The binder covers a mostly helical face of Serratia quinivorans lysozyme, where acidic and nonpolar side chains lie side by side, and reaches the neighbouring loops near the N terminus. It is a 92-residue minibinder that meets this surface mainly with three strands.

Target sequence: MKYYLSPEGGEFIQQWEGCKLSSYLDTGDVWTVGYGHTEGVYPGMTISQEDATALLMEDVFPAESAVNQYVSVEINQHQVDALISFVFNVGVSAFKKSTLLKLLNQGDYLRAADELLRWCYDNGTKIQGLANRREAERALFLS

Starting binder sequence: MSEEEYKRLSEKLKARAKELLKKHYPEIEDDNDIEVYLVRIPEPGVEEPDYEFKLYILYKAVRVFLDFKGRELTEEGIEKILERAEEEIKKQ

Folding the sequences together gives this model.
């Protein structure tokens, strides 16, 4: 595997995901802990900060794998981190089909970066938090 | 298992995992670049839970994730866990 999430990229994702060390029900009524971890989570579960970080690294692995598998052009570490953050948030299936990936693989880095800004809707409603995250991911990608 | 014994075995497993990775990646100069985690997840809904453990060995693109049960975290069990870790390291 050529591309991997940097420590700085991990901190970027942590900033946007937030962390809760005690389990809670998310908006989809799924028991959640840490940085959005759901596998094996139950009411009253608690974890350490170290555990939350470790679980995040496992949970981002499909996104890391997708960037390595589907990106066919050279990308730098900031672009890697931004794309992993994006894929972690929107999912591998959406990334694989995206106009973003198509443009990126044509070498059009600037238009690919702009495509990030479109991914700010939930059920047809623009979500300002998603828009803010996409802006930050675009800024990271271009930095 | 007492918390003291858990801590001792956990630290031993983590240290052995770092040594194992360095054996396969001799270019590693700084141990602090290797991240090893042992995550302990109790079995839900039971009075005397067995734990599910997750061993993570991370270094740049190297990603090793292993699950094992709490009863495997013993002096002898550590050797078997490390054998599994070595197999995963070789796949990298």
């Amino acid at each position: 595997m050529k591309y991997y999430l940097s420590p700085e990229g991990g901190e970027f994702i942590q900033q946007w995901e937030g962390c809760k060390l005690s389990s809670y029900l998310d908006t989809g009524d799924v028991w959640t802990v840490g940085y959005g971890h759901t596998e094996g989570v139950y009411p009253g579960m608690t974890i350490s900060q170290e555990d939350a970080t470790a679980l995040l690294m496992e949970d981002v692995f499909p996104a890391e794998s997708a960037v390595n598998q589907y990106v066919s052009v050279e990308i730098n570490q900031h672009q890697v981190d931004a794309l992993i953050s994006f894929v972690f948030n929107v999912g591998v299936s959406a990334f694989k089909k995206s106009t973003l990936l198509k443009l990126l693989n044509q070498g059009d880095y600037l238009r690919a970066a702009d495509e990030l800004l479109r991914w700010c809707y939930d059920n047809g409603t623009k979500i300002q938090g998603l828009a803010n995250r996409r802006e930050a991911e675009r800024a990271l990608f271009l930095s | 298992m007492s918390e003291e014994e858990y801590k001792r075995l956990s630290e031993k497993l983590k240290a052995r995992a770092k040594e194992l990775l360095k054996k396969h990646y001799p270019e590693i100069e700084d141990d602090n670049d290797i991240e090893v985690y042992l995550v302990r997840i109790p079995e839900p809904g039971v009075e005397e839970p067995d734990y599910e453990f997750k061993l993570y060995i991370l270094y740049k693109a190297v990603r090793v994730f292993l699950d094992f049960k709490g009863r495997e975290l013993t002096e002898e069990g550590i050797e078997k866990i490390l054998e599994r870790a070595e197999e995963e390291i070789k796949k990298q």

Every structure here, and every gain, loss or lack of change in binding, is a computational estimate rather than a measurement. Mutations are always in the binder, and each trial is compared with the parent sequence, meaning the best design up to that point.

The first trial combines K54R and R63I. K54, on strand 2, rests on target L55 and forms a salt bridge with target E58, while R63, on strand 3, lies against target F61 and pairs with target E64. The predicted effect on affinity is strongly detrimental. The variant has no reliable docked arrangement. Isoleucine cannot keep the E64 salt bridge, a plausible cause, but the two mutations cannot be separated.

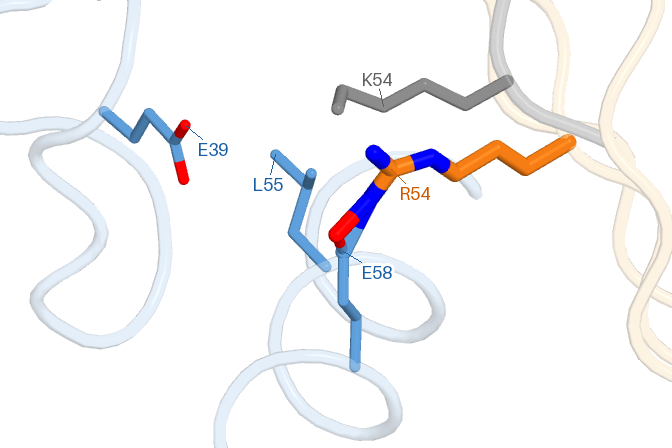
K54R near target E39, L55 and E58, with the old side chain in gray, the new one in orange and target residues in blue. The close-ups each come from a single predicted structure, whose polar contacts are dashed; the text follows the consensus of the predictions, so the two can differ.

Next come Y37F and F65L. Y37, on strand 1, lies over target E50 and A54, and F65, on strand 3, covers target M57, E58 and F61. Modelled with the target, this variant seems a much weaker binder. F37 keeps both contacts and adds target T53, whereas L65 retains only E58. Lost nonpolar coverage may explain the drop, though neither mutation is isolated here.

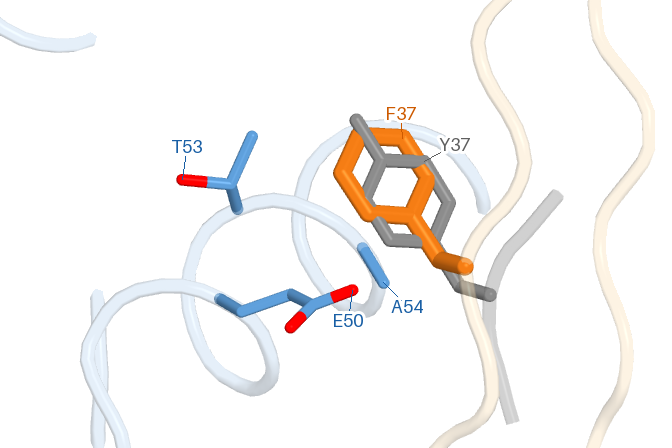
Y37F beside target E50, T53 and A54.

V39I is paired with K60W. V39, on strand 1, touches target D51 and L55, and the loop residue K60 leans on target Y4. The computed reading is a large loss in affinity. No dependable pose emerges. Both replacements add bulk and could crowd the interface, but either might be responsible.

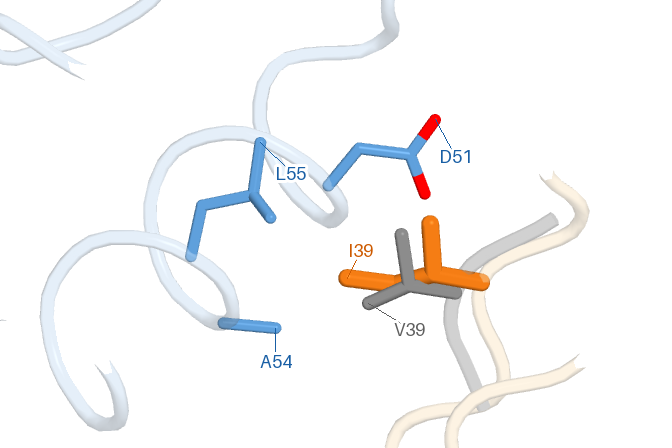
V39I beside target D51, A54 and L55.

Y25F removes a hydroxyl from a loop residue with no persistent target contact. The mutation is predicted to leave affinity about as it is. F25 also stays clear of the target, which probably explains the indifference. The parent keeps Y25.

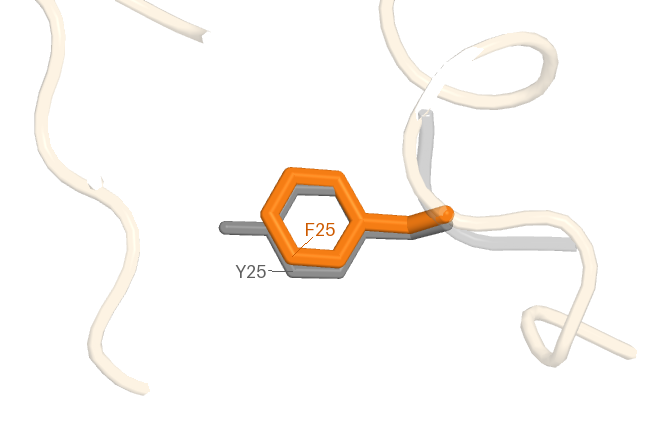
Y25F, with no target residue near enough to draw.

K14Q and F65Q alter the helix 1 lysine that pairs with target E50 and the ring covering target M57, E58 and F61. Here the mutations sharply lower predicted binding. Neither glutamine holds a steady contact, and strand 1 rearranges its contacts, with binder I41 leaving target M45. Giving up a charge pair and a nonpolar patch together is the likely cost.

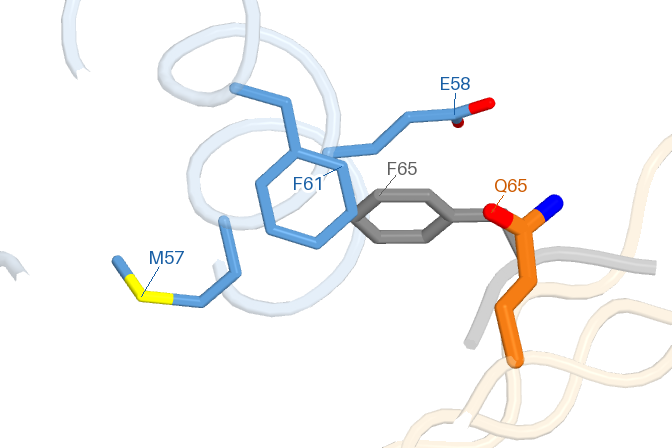
F65Q with target M57, E58 and F61.

N32D and P49D place aspartates at two loop positions that make no lasting contact with the target. The expected effect on affinity is beneficial. Neither aspartate engages the target, so contacts do not explain the gain, and a change in loop behaviour is only a guess. Both mutations enter the parent sequence.

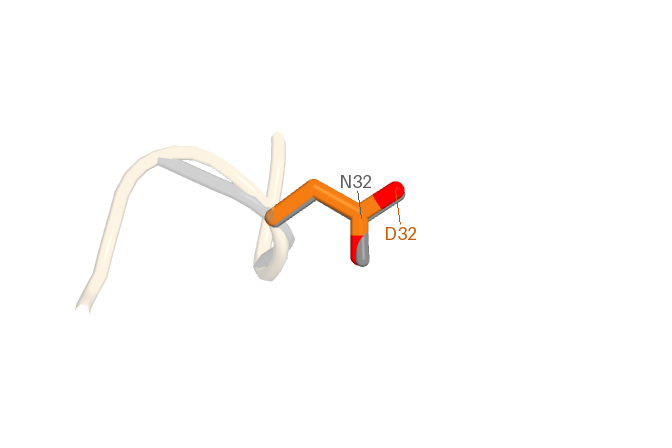
N32D, with no target residue within drawing range.

Y56W enlarges a strand 2 residue that sits against target A54 and E58 and hydrogen bonds to the latter. In the modelled complex, the variant appears to bind far more weakly. W56 touches only E58, without the hydrogen bond, and binder F65 loses its hold on target E58 and F61. The indole may be too bulky, disturbing its neighbour's fit.

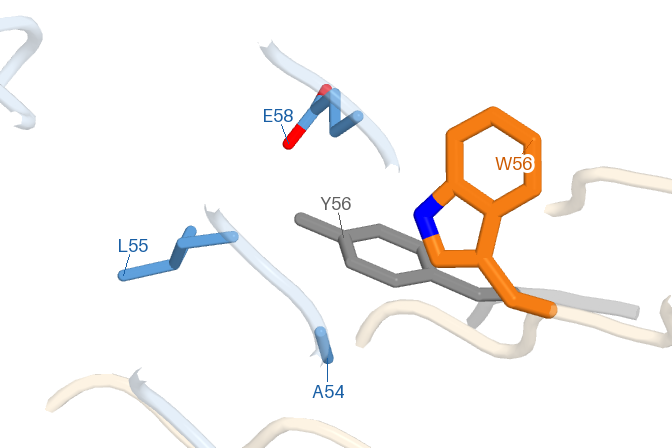
Y56W beside target A54, L55 and E58.

L38W comes with R63K. L38, on strand 1, only grazes target D51, while R63 engages target F61 and E64. The prediction points to a steep loss in affinity. K63 keeps both interactions and W38 brushes target A54, but the binder shifts, making new strand 1 contacts while binder Y56 and L58 leave target A54 and M57. Keeping the salt bridge is apparently not enough, although which mutation moves the binder is unresolved.

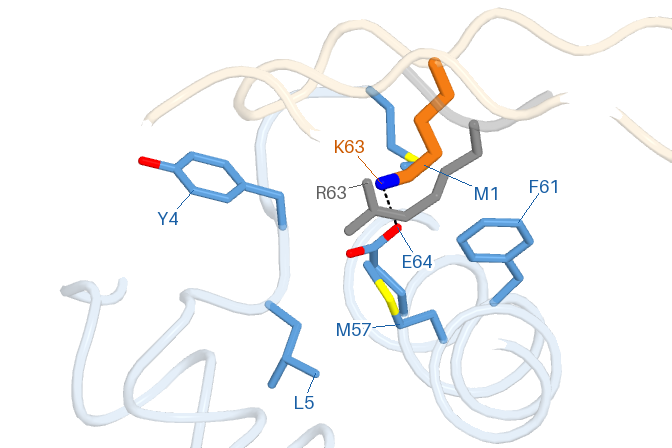
R63K among target M1, Y4, L5, M57, F61 and E64.

A61P and G70R change two loop residues: A61 touches target Y4, and G70 has no regular partner on the target. The pair is expected to weaken affinity greatly. P61 reaches target M1 as well as Y4, and R70 finds no partner, so contacts do not account for the loss. Adding proline or removing glycine could strain a loop.

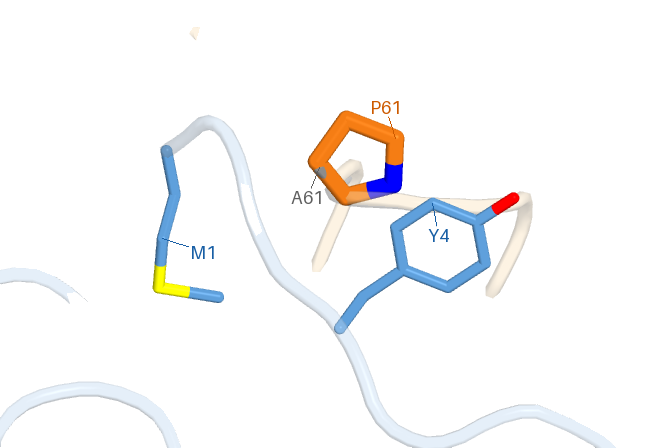
A61P next to target M1 and Y4.

R63Y, on its own, replaces the arginine that lies on target F61 and pairs with target E64. Its computed effect on affinity is severely detrimental. The binder no longer docks convincingly. Arginine offers a flexible nonpolar stem for F61 and a positive tip for E64, a combination that a rigid, neutral ring probably cannot match.

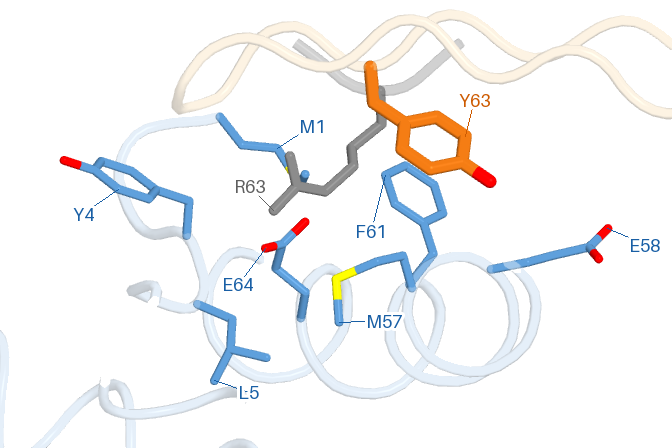
R63Y among target M1, Y4, L5, M57, E58, F61 and E64.

Y37G strips away the side chain lying over target E50 and A54. The modelled variant looks like a far weaker binder. G37 makes no stable contact and the pose moves, breaking the salt bridge from binder K14 to target E50 and bringing binder E35 close to that same acid. The ring probably helps seat the sheet, and glycine may also loosen the strand.

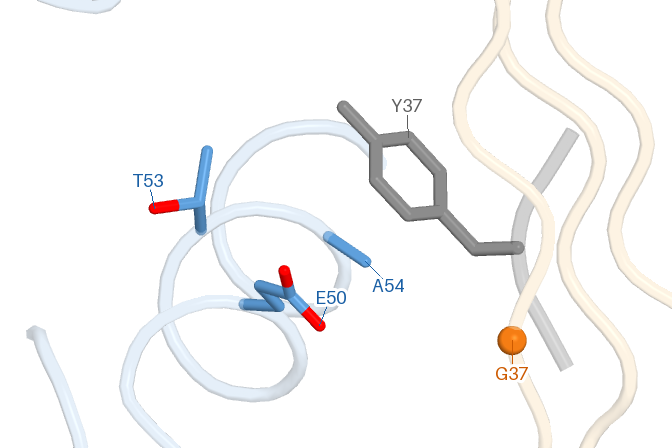
Y37G beside target E50, T53 and A54.

F65L is now tried alone, at a position where the parent's ring touches target E58 and F61. The estimate is a loss in affinity. L65 keeps E58 but misses F61, and a new hydrogen bond from binder R63 to the backbone of target L5 does not make up the difference. Leucine seems to lack the reach of the ring. The milder drop than with Y37F and F65L together suggests a cost for Y37F too, though the parents differ.

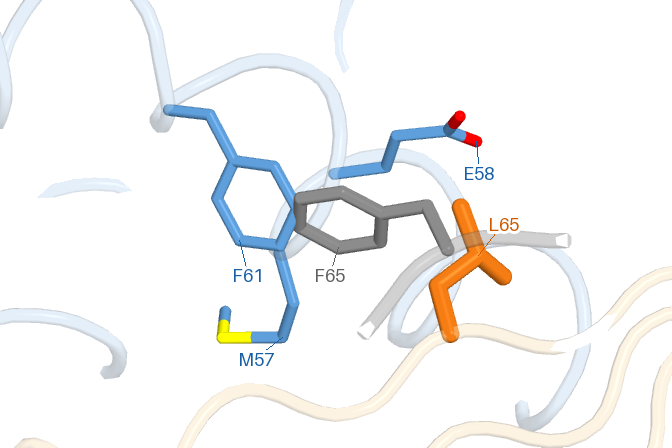
F65L with target M57, E58 and F61.

S10A, in helix 1, and Y59W, on strand 2, change residues with no consistent target contact. Together they are predicted to improve affinity. Neither new side chain engages the target, so any benefit is presumably indirect. Alanine suits helices and tryptophan might pack better within the binder, but neither can be credited separately. Both are carried forward.

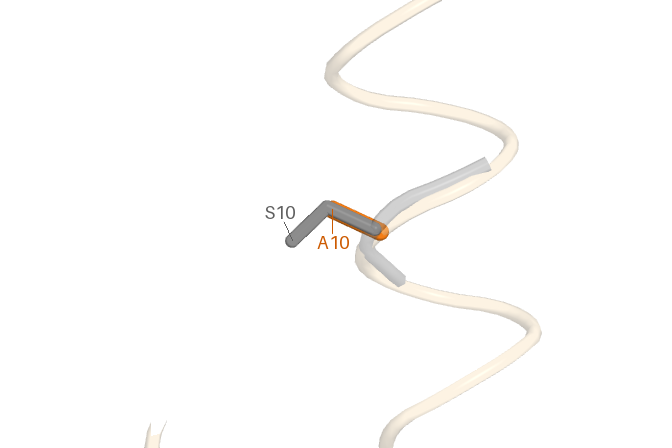
S10A, with no target residue close enough to show.

V39I returns, this time with R63G. V39 touches target D51 in this parent, and R63 still engages target F61 and E64. Here computed binding falls steeply. No trustworthy pose is found. Glycine removes both interactions at position 63, consistent with that site's sensitivity, although V39I may contribute.

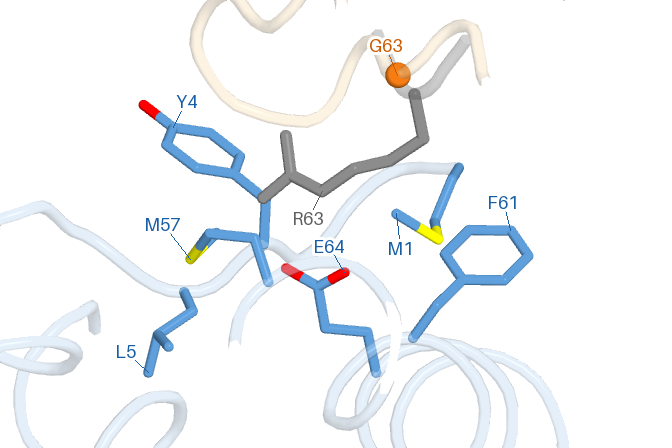
R63G near target M1, Y4, L5, M57, F61 and E64, with the variant laid onto the earlier design's pose.

Y56T is combined with A61V. Y56 contacts target A54 and hydrogen bonds to target E58, against which it also rests, while A61 touches target M1 and Y4. Essentially no effect on affinity is expected. T56 barely reaches A54, V61 trades M1 for target K2, and binder D67 sits near the like-charged E58. The tyrosine's hydrogen bond may be dispensable, unless the valine offsets its loss. Neither mutation is kept.

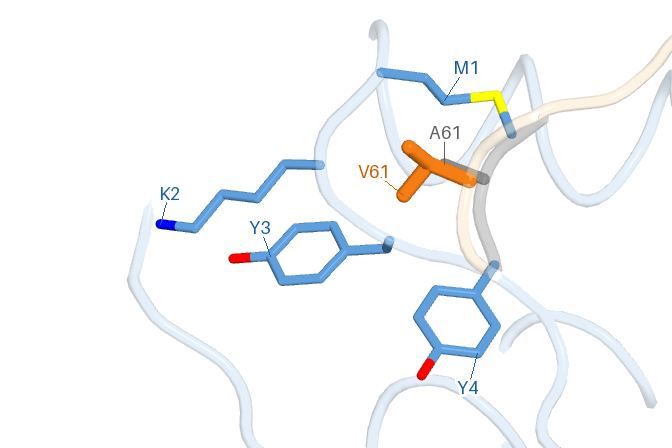
A61V alongside target M1, K2, Y3 and Y4.

Y56L swaps the same tyrosine, with its contacts to target A54 and E58, for a branched aliphatic side chain. Modelled in complex, the variant seems a stronger binder. L56 keeps A54 and gives up E58. Binder K54 now lies along E58 and binder Y37 reaches target T53, although binder D67 is again close to E58. Taken with the tryptophan and threonine results, this suggests that a medium-sized nonpolar residue covers A54 while leaving its neighbours room to settle. Y56L joins the parent sequence.

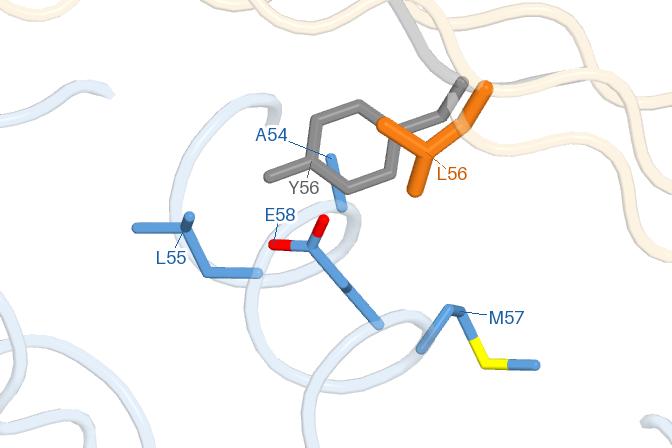
Y56L beside target A54, L55, M57 and E58.

The best design overall carries S10A, N32D, P49D, Y56L and Y59W. It is predicted to bind far better than the starting design, with a confidently modelled interface.

Final binder sequence: MSEEEYKRLAEKLKARAKELLKKHYPEIEDDDDIEVYLVRIPEPGVEEDDYEFKLLILWKAVRVFLDFKGRELTEEGIEKILERAEEEIKKQ

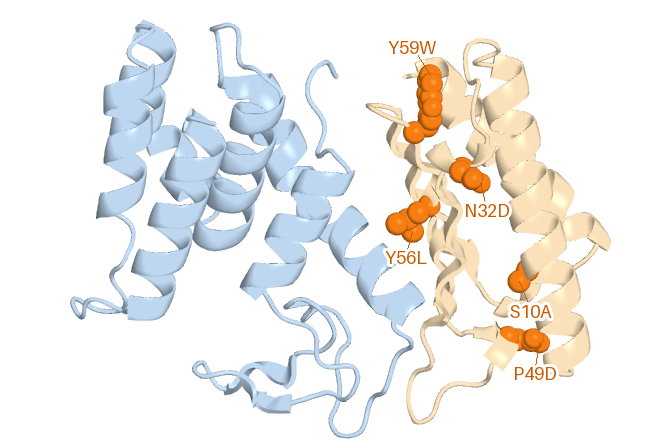
The final complex, with the target in pale blue, the binder in pale orange and the side chains that differ from the start as orange spheres.

Against this target, the predictions favor a sheet that covers the helix with nonpolar side chains and meets its acids with positive ones. Binder position 37 suits tyrosine over target E50, T53 and A54, position 65 suits phenylalanine against target F61, and position 56 does best with leucine on target A54. Arginine at binder position 63 serves both target F61 and E64, and every variant replacing it fares much worse, though only tyrosine is tried alone. Binder K54 supplies the salt bridge to target E58.

The supporting contacts are less well tested: binder V39 on target D51, L58 on target M57, P44 on target Y42, and K60 and A61 on the target's N-terminal loop. The predictions argue against excess bulk at position 56, shrinking the rings at 37 or 65, and losing the charge at 63. They also leave room for gains away from the interface, where four of the five retained mutations sit.